Mutating a nanobody against a MarR family regulator

The target is a MarR family transcriptional regulator from Gammaproteobacteria, possibly just one domain: MTDISAIETIRLLAHAVKKRLALQLEVEALGLVPMQVRLMKIIHRRSPCTALDIASFMQRDKAQITRLISGLLEQGLIEKHPNPKDKRSHFLLLTPEGDRIQESLSKLIGQAEQSMLEGIAKKDMQSFFTVTQKMLKNLEKDQ

The starting nanobody, numbered sequentially along its chain: QVQLVESGGGLVQPGRSLRLSCAASGYTISNKVMAWYRQAPGKQRELVASISGVGRARYADSVKGRFTISRDNGKNTVYLQMNSLKPEDTAVYYCNVALGEYWGQGTQVTVSS

The two are predicted to dock like this:
């Protein structure tokens, strides 16, 4: 076993999760990247929201979020609705097909998570969540 | 009941064309992301082409420029026009809605001299 590094372990785990999800043939047909999947979940949970709201929630720059949104629009997975308070912005909503796909992707992600957590006690998972939340807070101190 | 029925396969010589059809019943394909997949013997099923609900097509590199996916929502049907067929295109071809649960039996395409 090599040295245990928190950063290296996080990178390896994230890569394994991404690889597992990328092997799903039906996800490939969508041509979606993981950040677009997260974006659809945010739209589902926090509708109505604007591109600026999403950029804030995801802590990403608006230009990056706008490019991801364009891809979802081209797929017919989201649609724009007028924002009566600011005609230069639009609310984003999932289309009916976007809802179906978001629900199906959530199921696949849940199955991958169930597989990843197999054989891990609830106590260990509680410790994991506590430790990772503290790690996040530590990194935010330098912001 | 949802059914997706593929047809139009056959045995053809290299360089020829085939047009596959995927007729849907019990399910409306308009606004759906639809895709064609293929599986050769002993190989994993692979994506061939997809078409979004708004009509944007995507292709695997191996078929780009030779195959064309299209849809006719009035007929509730998706097509795959396959031109300049090669022996490596030999496979069972399937259509499905993206992230769909239902797989038909597919249609066999055999490209052989």
């Amino acid at each position: 076993m090599t040295d245990i590094s928190a950063i290296e372990t996080i990178r390896l785990l994230a890569h394994a999760v991404k690889k597992r999800l990328a092997l799903q043939l039906e996800v490939e047909a969508l041509g979606l990247v993981p950040m677009q999947v997260r974006l659809m979940k945010i739209i589902h949970r926090r509708s109505p929201c604007t591109a600026l709201d999403i950029a804030s929630f995801m802590q990403r720059d608006k230009a990056q979020i706008t490019r991801l949104i364009s891809g979802l629009l081209e797929q017919g997975l989201i649609e724009k609705h007028p924002n009566p308070k600011d005609k230069r912005s639009h609310f984003l909503l999932l289309t009916p097909e976007g809802d179906r796909i978001q629900e199906s992707l959530s199921k696949l992600i849940g199955q991958a998570e169930q597989s990843m957590l197999e054989g891990i006690a609830k106590k260990d998972m509680q410790s994991f969540f506590t430790v990772t939340q503290k790690m996040l807070k530590n990194l935010e101190k330098d912001q | 009941q949802v059914q997706l029925v593929e047809s139009g396969g056959g045995l053809v010589q290299p360089g020829r064309s085939l047009r596959l059809s995927c007729a849907a019943s019990g399910y409306t394909i308009s606004n759906k992301v639809m895709a064609w997949y293929r599986q050769a013997p002993g190989k994993q099923r692979e994506l061939v082409a997809s078409i979004s609900g708004v009509g944007r097509a995507r292709y695997a590199d191996s078929v780009k420029g030779r195959f064309t996916i299209s849809r006719d929502n009035g007929k509730n049907t998706v097509y795959l026009q396959m031109n300049s067929l090669k022996p490596e295109d030999t496979a069972v071809y399937y259509c499905n809605v993206a992230l769909g649960e239902y797989w038909g039996q597919g249609t066999q395409v055999t490209v052989s001299s």

Every structure and effect described here comes from computational prediction, not from measurement.

Does S50G, in CDR2, make the binder less effective? Prediction: yes, less effective. S50 rests against the target's A29 and hydrogen bonds to its backbone. Glycine has no hydroxyl to make that bond and hardly reaches A29, which probably explains the loss.

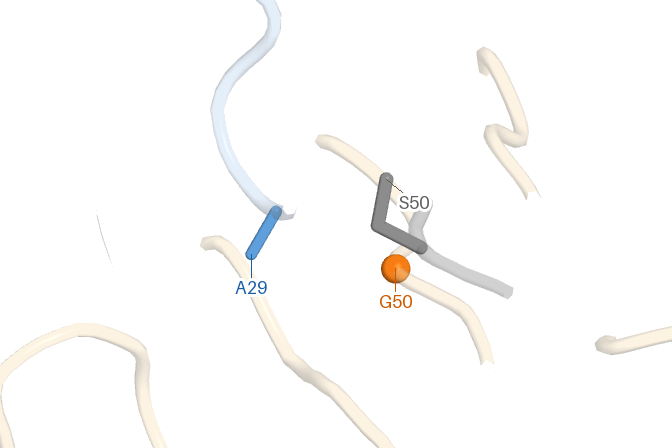
S50G beside target A29, with the old side chain in gray, the new residue in orange and the target in blue. In every panel, a dashed line is a polar contact in that particular model; the text follows the consensus of the predictions, so the two can differ.

What is the verdict on V54R, also in CDR2: tighter, looser or the same? Prediction: about the same. V54 lies against the target's E74, Q75 and G76. Arginine keeps only G76 but adds a hydrogen bond to the backbone of target L73, apparently an even trade. Valine stays.

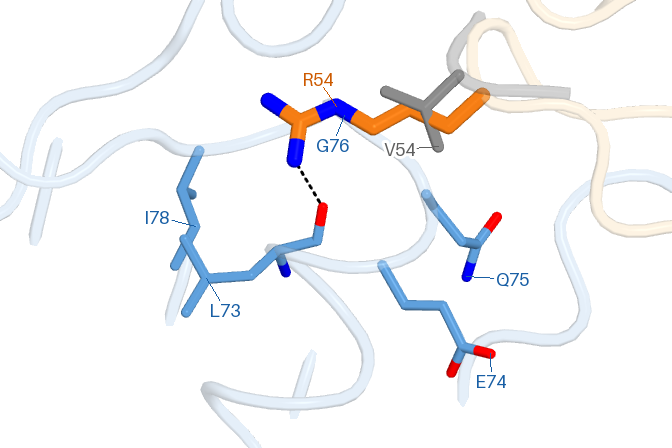
V54R with target L73, E74, Q75 and G76.

What is the net effect of V33P, in CDR1? Prediction: a net loss in binding. V33 touches the target's L30 and makes a backbone hydrogen bond to its E97. Proline preserves the L30 contact, but having no backbone NH, it cannot donate a hydrogen bond, and the link to E97 disappears. Binder S52 also leaves target Q75.

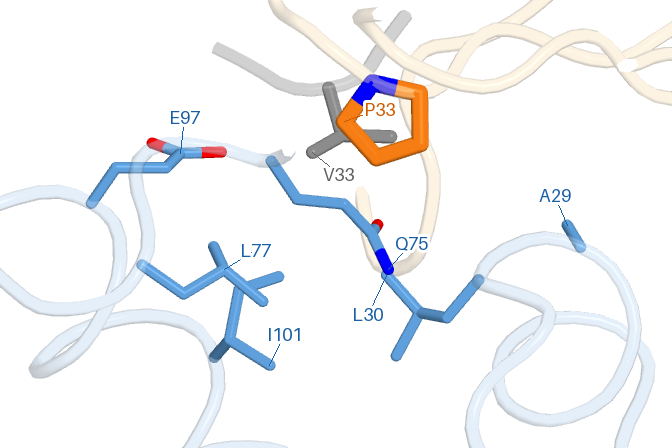
V33P with target L30, Q75 and E97.

Does L99T, in CDR3, weaken binding? Prediction: yes, greatly. L99 nestles among the target's helical residues E26, I101, S104 and L105. The mutant cannot be placed reliably, so its contacts are unknown, but a small, polar threonine plausibly suits this partly greasy patch poorly.

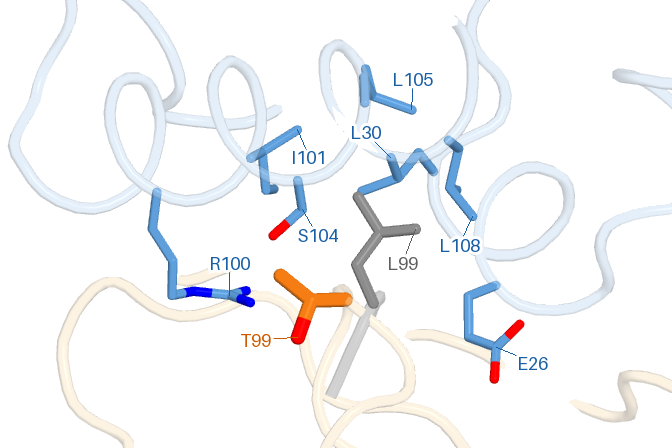
L99T laid onto the earlier pose, near target E26, I101, S104 and L105.

Is S52R, in CDR2, tighter, looser or the same? Prediction: looser. S52 touches the target's Q75 and hydrogen bonds to the backbone of E74. Arginine instead bonds to Q75 and forms a salt bridge with target E97. However, the pose shifts, and despite new bonds elsewhere, binder K32 and V33 lose their hold on E97 and binder A98 leaves target L30. Accommodating the long side chain seems to cost more than it earns.

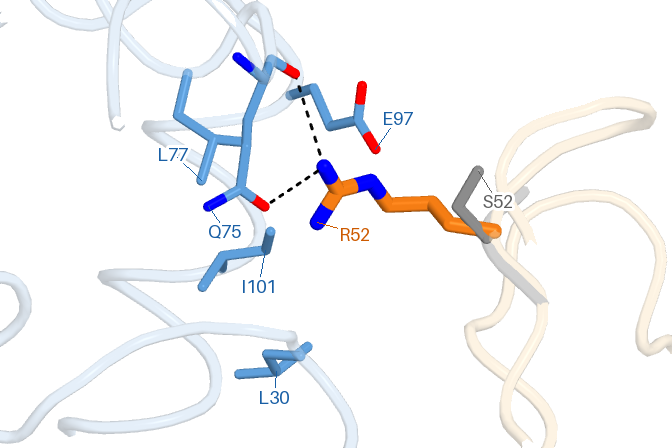
S52R with target Q75 and E97, the old binder laid onto the new pose.

Where does V54T leave binding, on balance? Prediction: a net gain. Threonine has valine's shape but carries a hydroxyl. It gives up the target's Q75 and G76, stays against E74 and hydrogen bonds to that residue's backbone, while binder V97 picks up target R100. Arginine also found a backbone partner, so the advantage may lie in bonding from a compact side chain. This mutant becomes the best design so far.

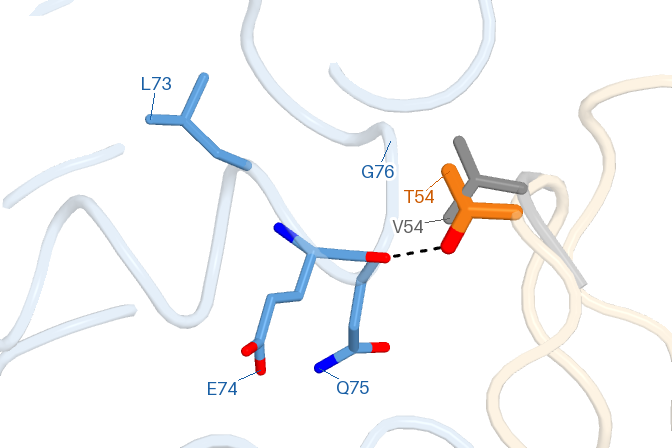
V54T with target E74, Q75 and G76.

Does S52L make that design less effective? Prediction: yes, far less. Serine sits against the target's Q75, whereas leucine merely grazes Q75 and L30. Binder V33 loses its bond to target E97, as it did with arginine here, and binder V97 leaves target R100. Position 52 appears to have little room for bulk.

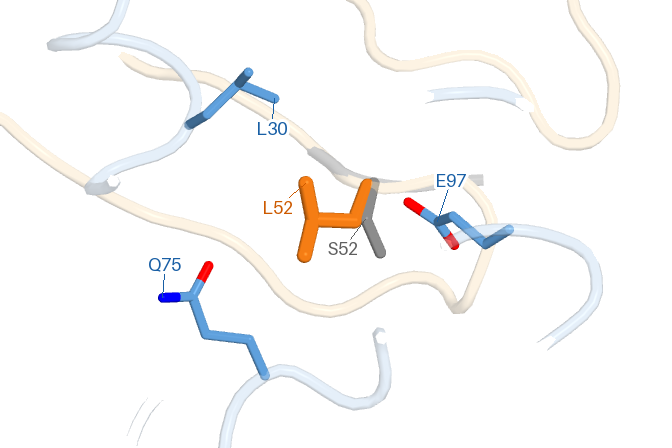
S52L with target L30, Q75 and E97, the old binder laid onto the new pose.

How should we judge L99V: tighter, looser or the same? Prediction: about the same. Valine keeps leucine's contacts with target E26, L30, I101 and S104, drops L105 and adds a backbone hydrogen bond to S104. Since valine and threonine are similar in size, the earlier loss probably reflects polarity. Leucine stays.

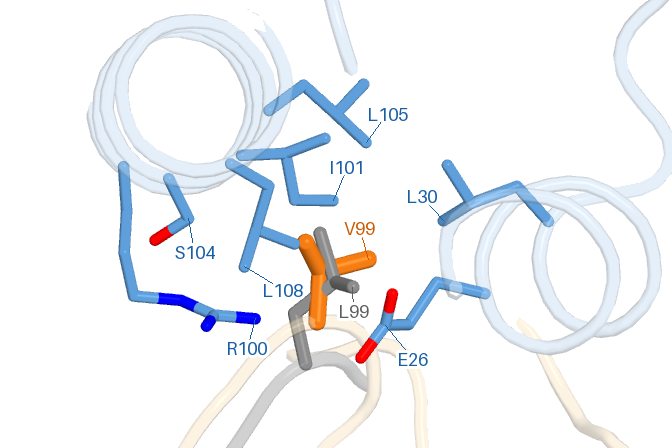
L99V with target E26, L30, I101, S104 and L105.

What is the net effect of L99Y? Prediction: a large loss in binding. Leucine's fit around the target's L30, I101 and L105 gives way to a complex too uncertain to interpret. Tyrosine brings both a large ring and a hydroxyl, and this mutant alone cannot tell us which is responsible.

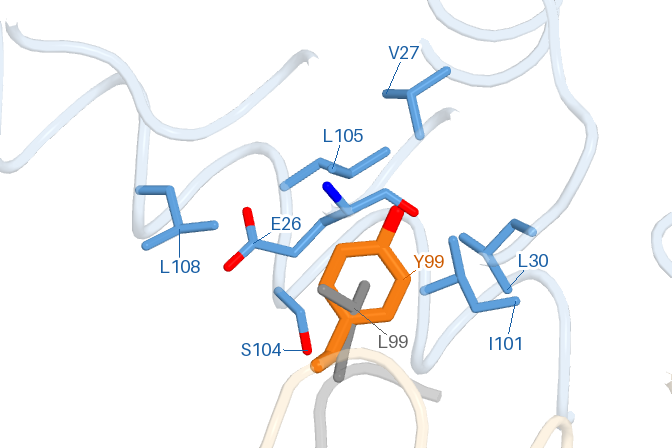
L99Y with target E26, L30, I101 and L105.

Do V33T and R58V, in CDR1 and CDR2, together weaken binding? Prediction: yes, it is weaker. T33 retains the backbone bond to target E97 but loses valine's contact with L30, while V58 touches target G31 just as arginine does. Losing the nonpolar contact is a plausible cause, although the two mutations cannot be separated.

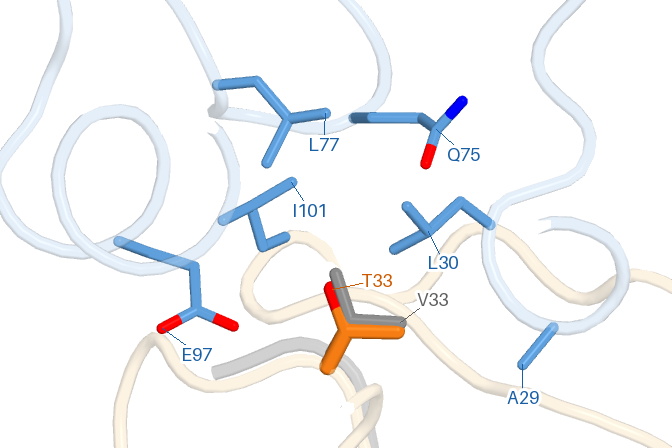
V33T with target L30 and E97.

What is the verdict on A98F, in CDR3? Prediction: looser binding. A98 touches the target's L30 and makes a backbone hydrogen bond to its R100. Phenylalanine keeps both and reaches I101, but binder Y37, S50 and V97 lose their packing against target L25, A29 and R100, respectively. The ring may gain its own contact at its neighbors' expense.

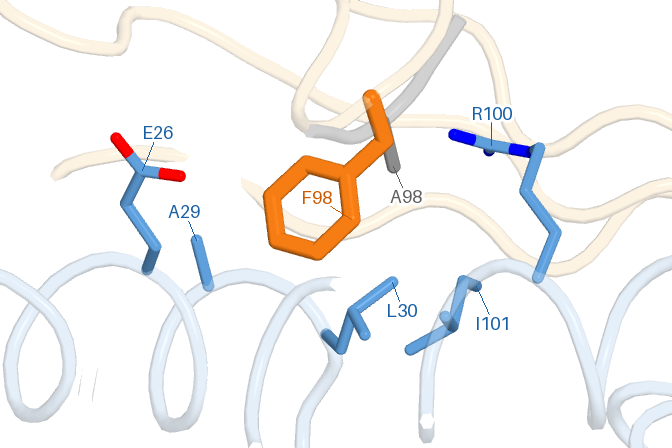
A98F with target A29, L30, R100 and I101.

What is the combined effect of S52L and the CDR3 mutation G100W? Prediction: a large net loss in binding. Beforehand, binder S52 meets target Q75 and binder G100 only brushes target R100; afterward, no dependable pose emerges. S52L is already very damaging alone, so we learn little about tryptophan.

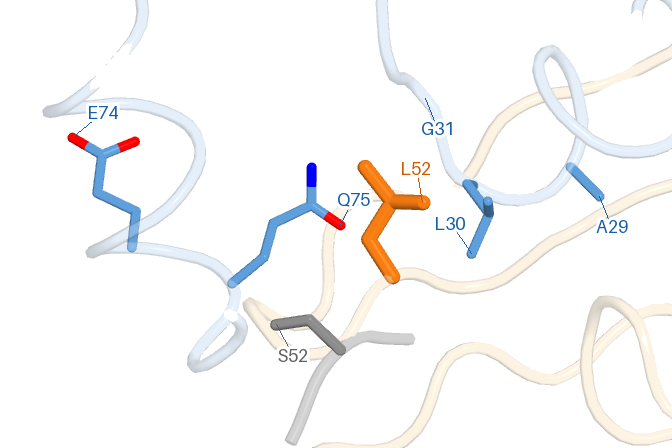
S52L with target L30, E74 and Q75.

Does A98E make the binder less effective? Prediction: yes, far less. Alanine's contacts with target L30 and R100 have no trustworthy counterpart, because the mutant's position is uncertain. In the earlier pose, glutamate would put a negative charge near the target's nonpolar L30 and acidic E26, a likely mismatch.

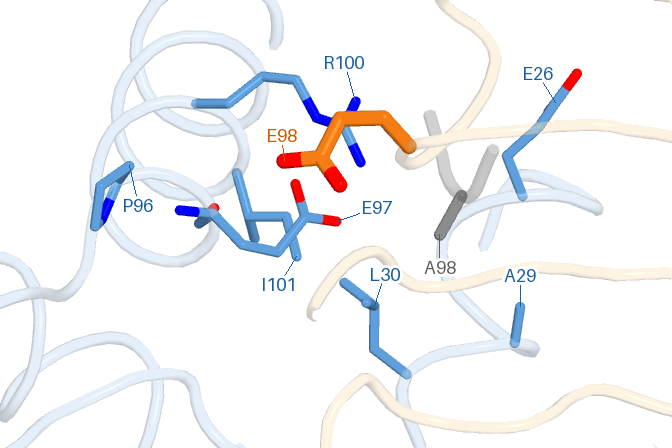
A98E laid onto the earlier pose, near target E26, L30 and R100.

Is A98L tighter, looser or the same? Prediction: much looser. Leucine keeps alanine's links to target L30 and R100 and adds E26 and A29, while binder T54 loses its packing against target E74. These contacts do not explain so large a drop, a reminder that touching more residues need not help.

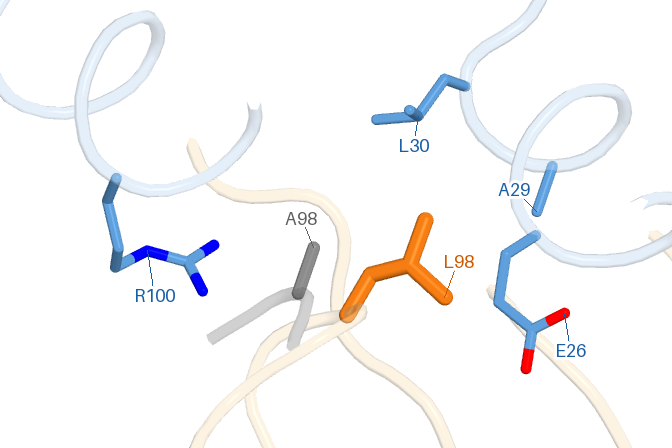
A98L with target E26, A29, L30 and R100.

What does L99F do to binding overall? Prediction: a net gain. Phenylalanine meets the same target residues as leucine, E26, L30, I101, S104 and L105, although binder V97 and A98 lose some packing. The ring may fill the patch better. Tyrosine differs only by a hydroxyl, so, as with threonine versus valine, this site seems to reject a polar group. The mutant, carrying V54T and L99F, becomes the best design so far.

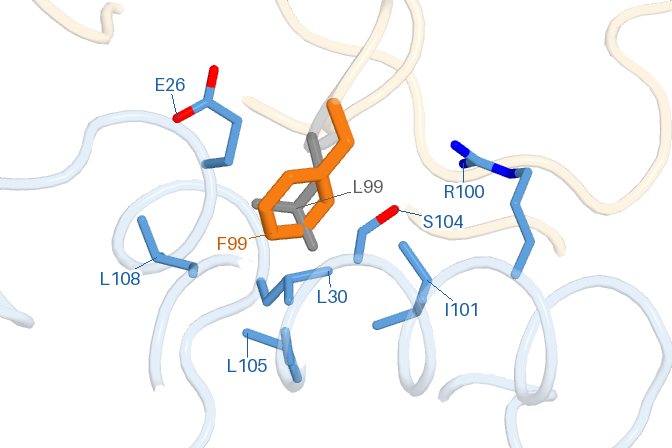
L99F with target E26, L30, I101, S104 and L105.

Do N31G, in CDR1, and A98V together make the binder less effective? Prediction: no, more effective. Position 31 barely reaches target E97 either way. V98 keeps the backbone bond to target R100 and adds packing against E26, A29 and L30. Binder F99 extends to target L108, binder R56 meets target E74, and binder K32 no longer sits near the like-charged R100. Leucine at 98 touches the same residues, so valine's compactness may matter, but N31G and the presence of F99 prevent us from crediting valine alone. Both mutations are kept.

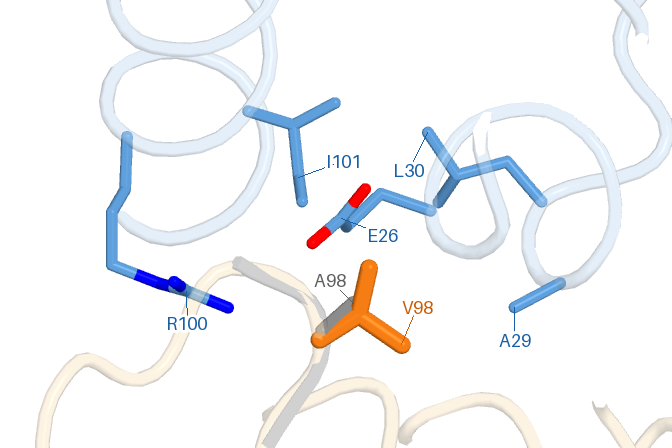
A98V with target E26, A29, L30 and R100.

The best design overall carries N31G, V54T, A98V and L99F, has a confidently modelled interface and is predicted to bind far better than the start: QVQLVESGGGLVQPGRSLRLSCAASGYTISGKVMAWYRQAPGKQRELVASISGTGRARYADSVKGRFTISRDNGKNTVYLQMNSLKPEDTAVYYCNVVFGEYWGQGTQVTVSS

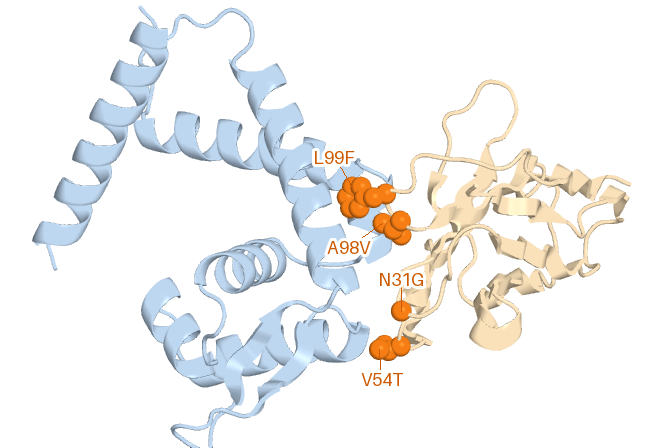
The final complex, with the target pale blue, the binder pale orange and the side chains that differ from the start as orange spheres.

So what does this target want? In CDR3, the predictions favor a hydrophobic side chain at 99, best of all phenylalanine, against target E26, I101, S104, L105 and L108. Beside it they favor a small nonpolar residue at 98, near target L30, with its backbone bonded to R100. Valine at 33 supplies both contact with target L30 and a backbone bond to E97.

In CDR2 they favor small hydroxyl-bearing residues: serine at 50 for the backbone of target A29, serine at 52 beside Q75 and threonine at 54 for the backbone of E74. The framework's Y37, R45 and L47, never varied here, cover target L25, E28 and A29. The predictions argue against hydroxyls at 99, bulk or negative charge at 98, large side chains at 52, glycine at 50 and proline at 33.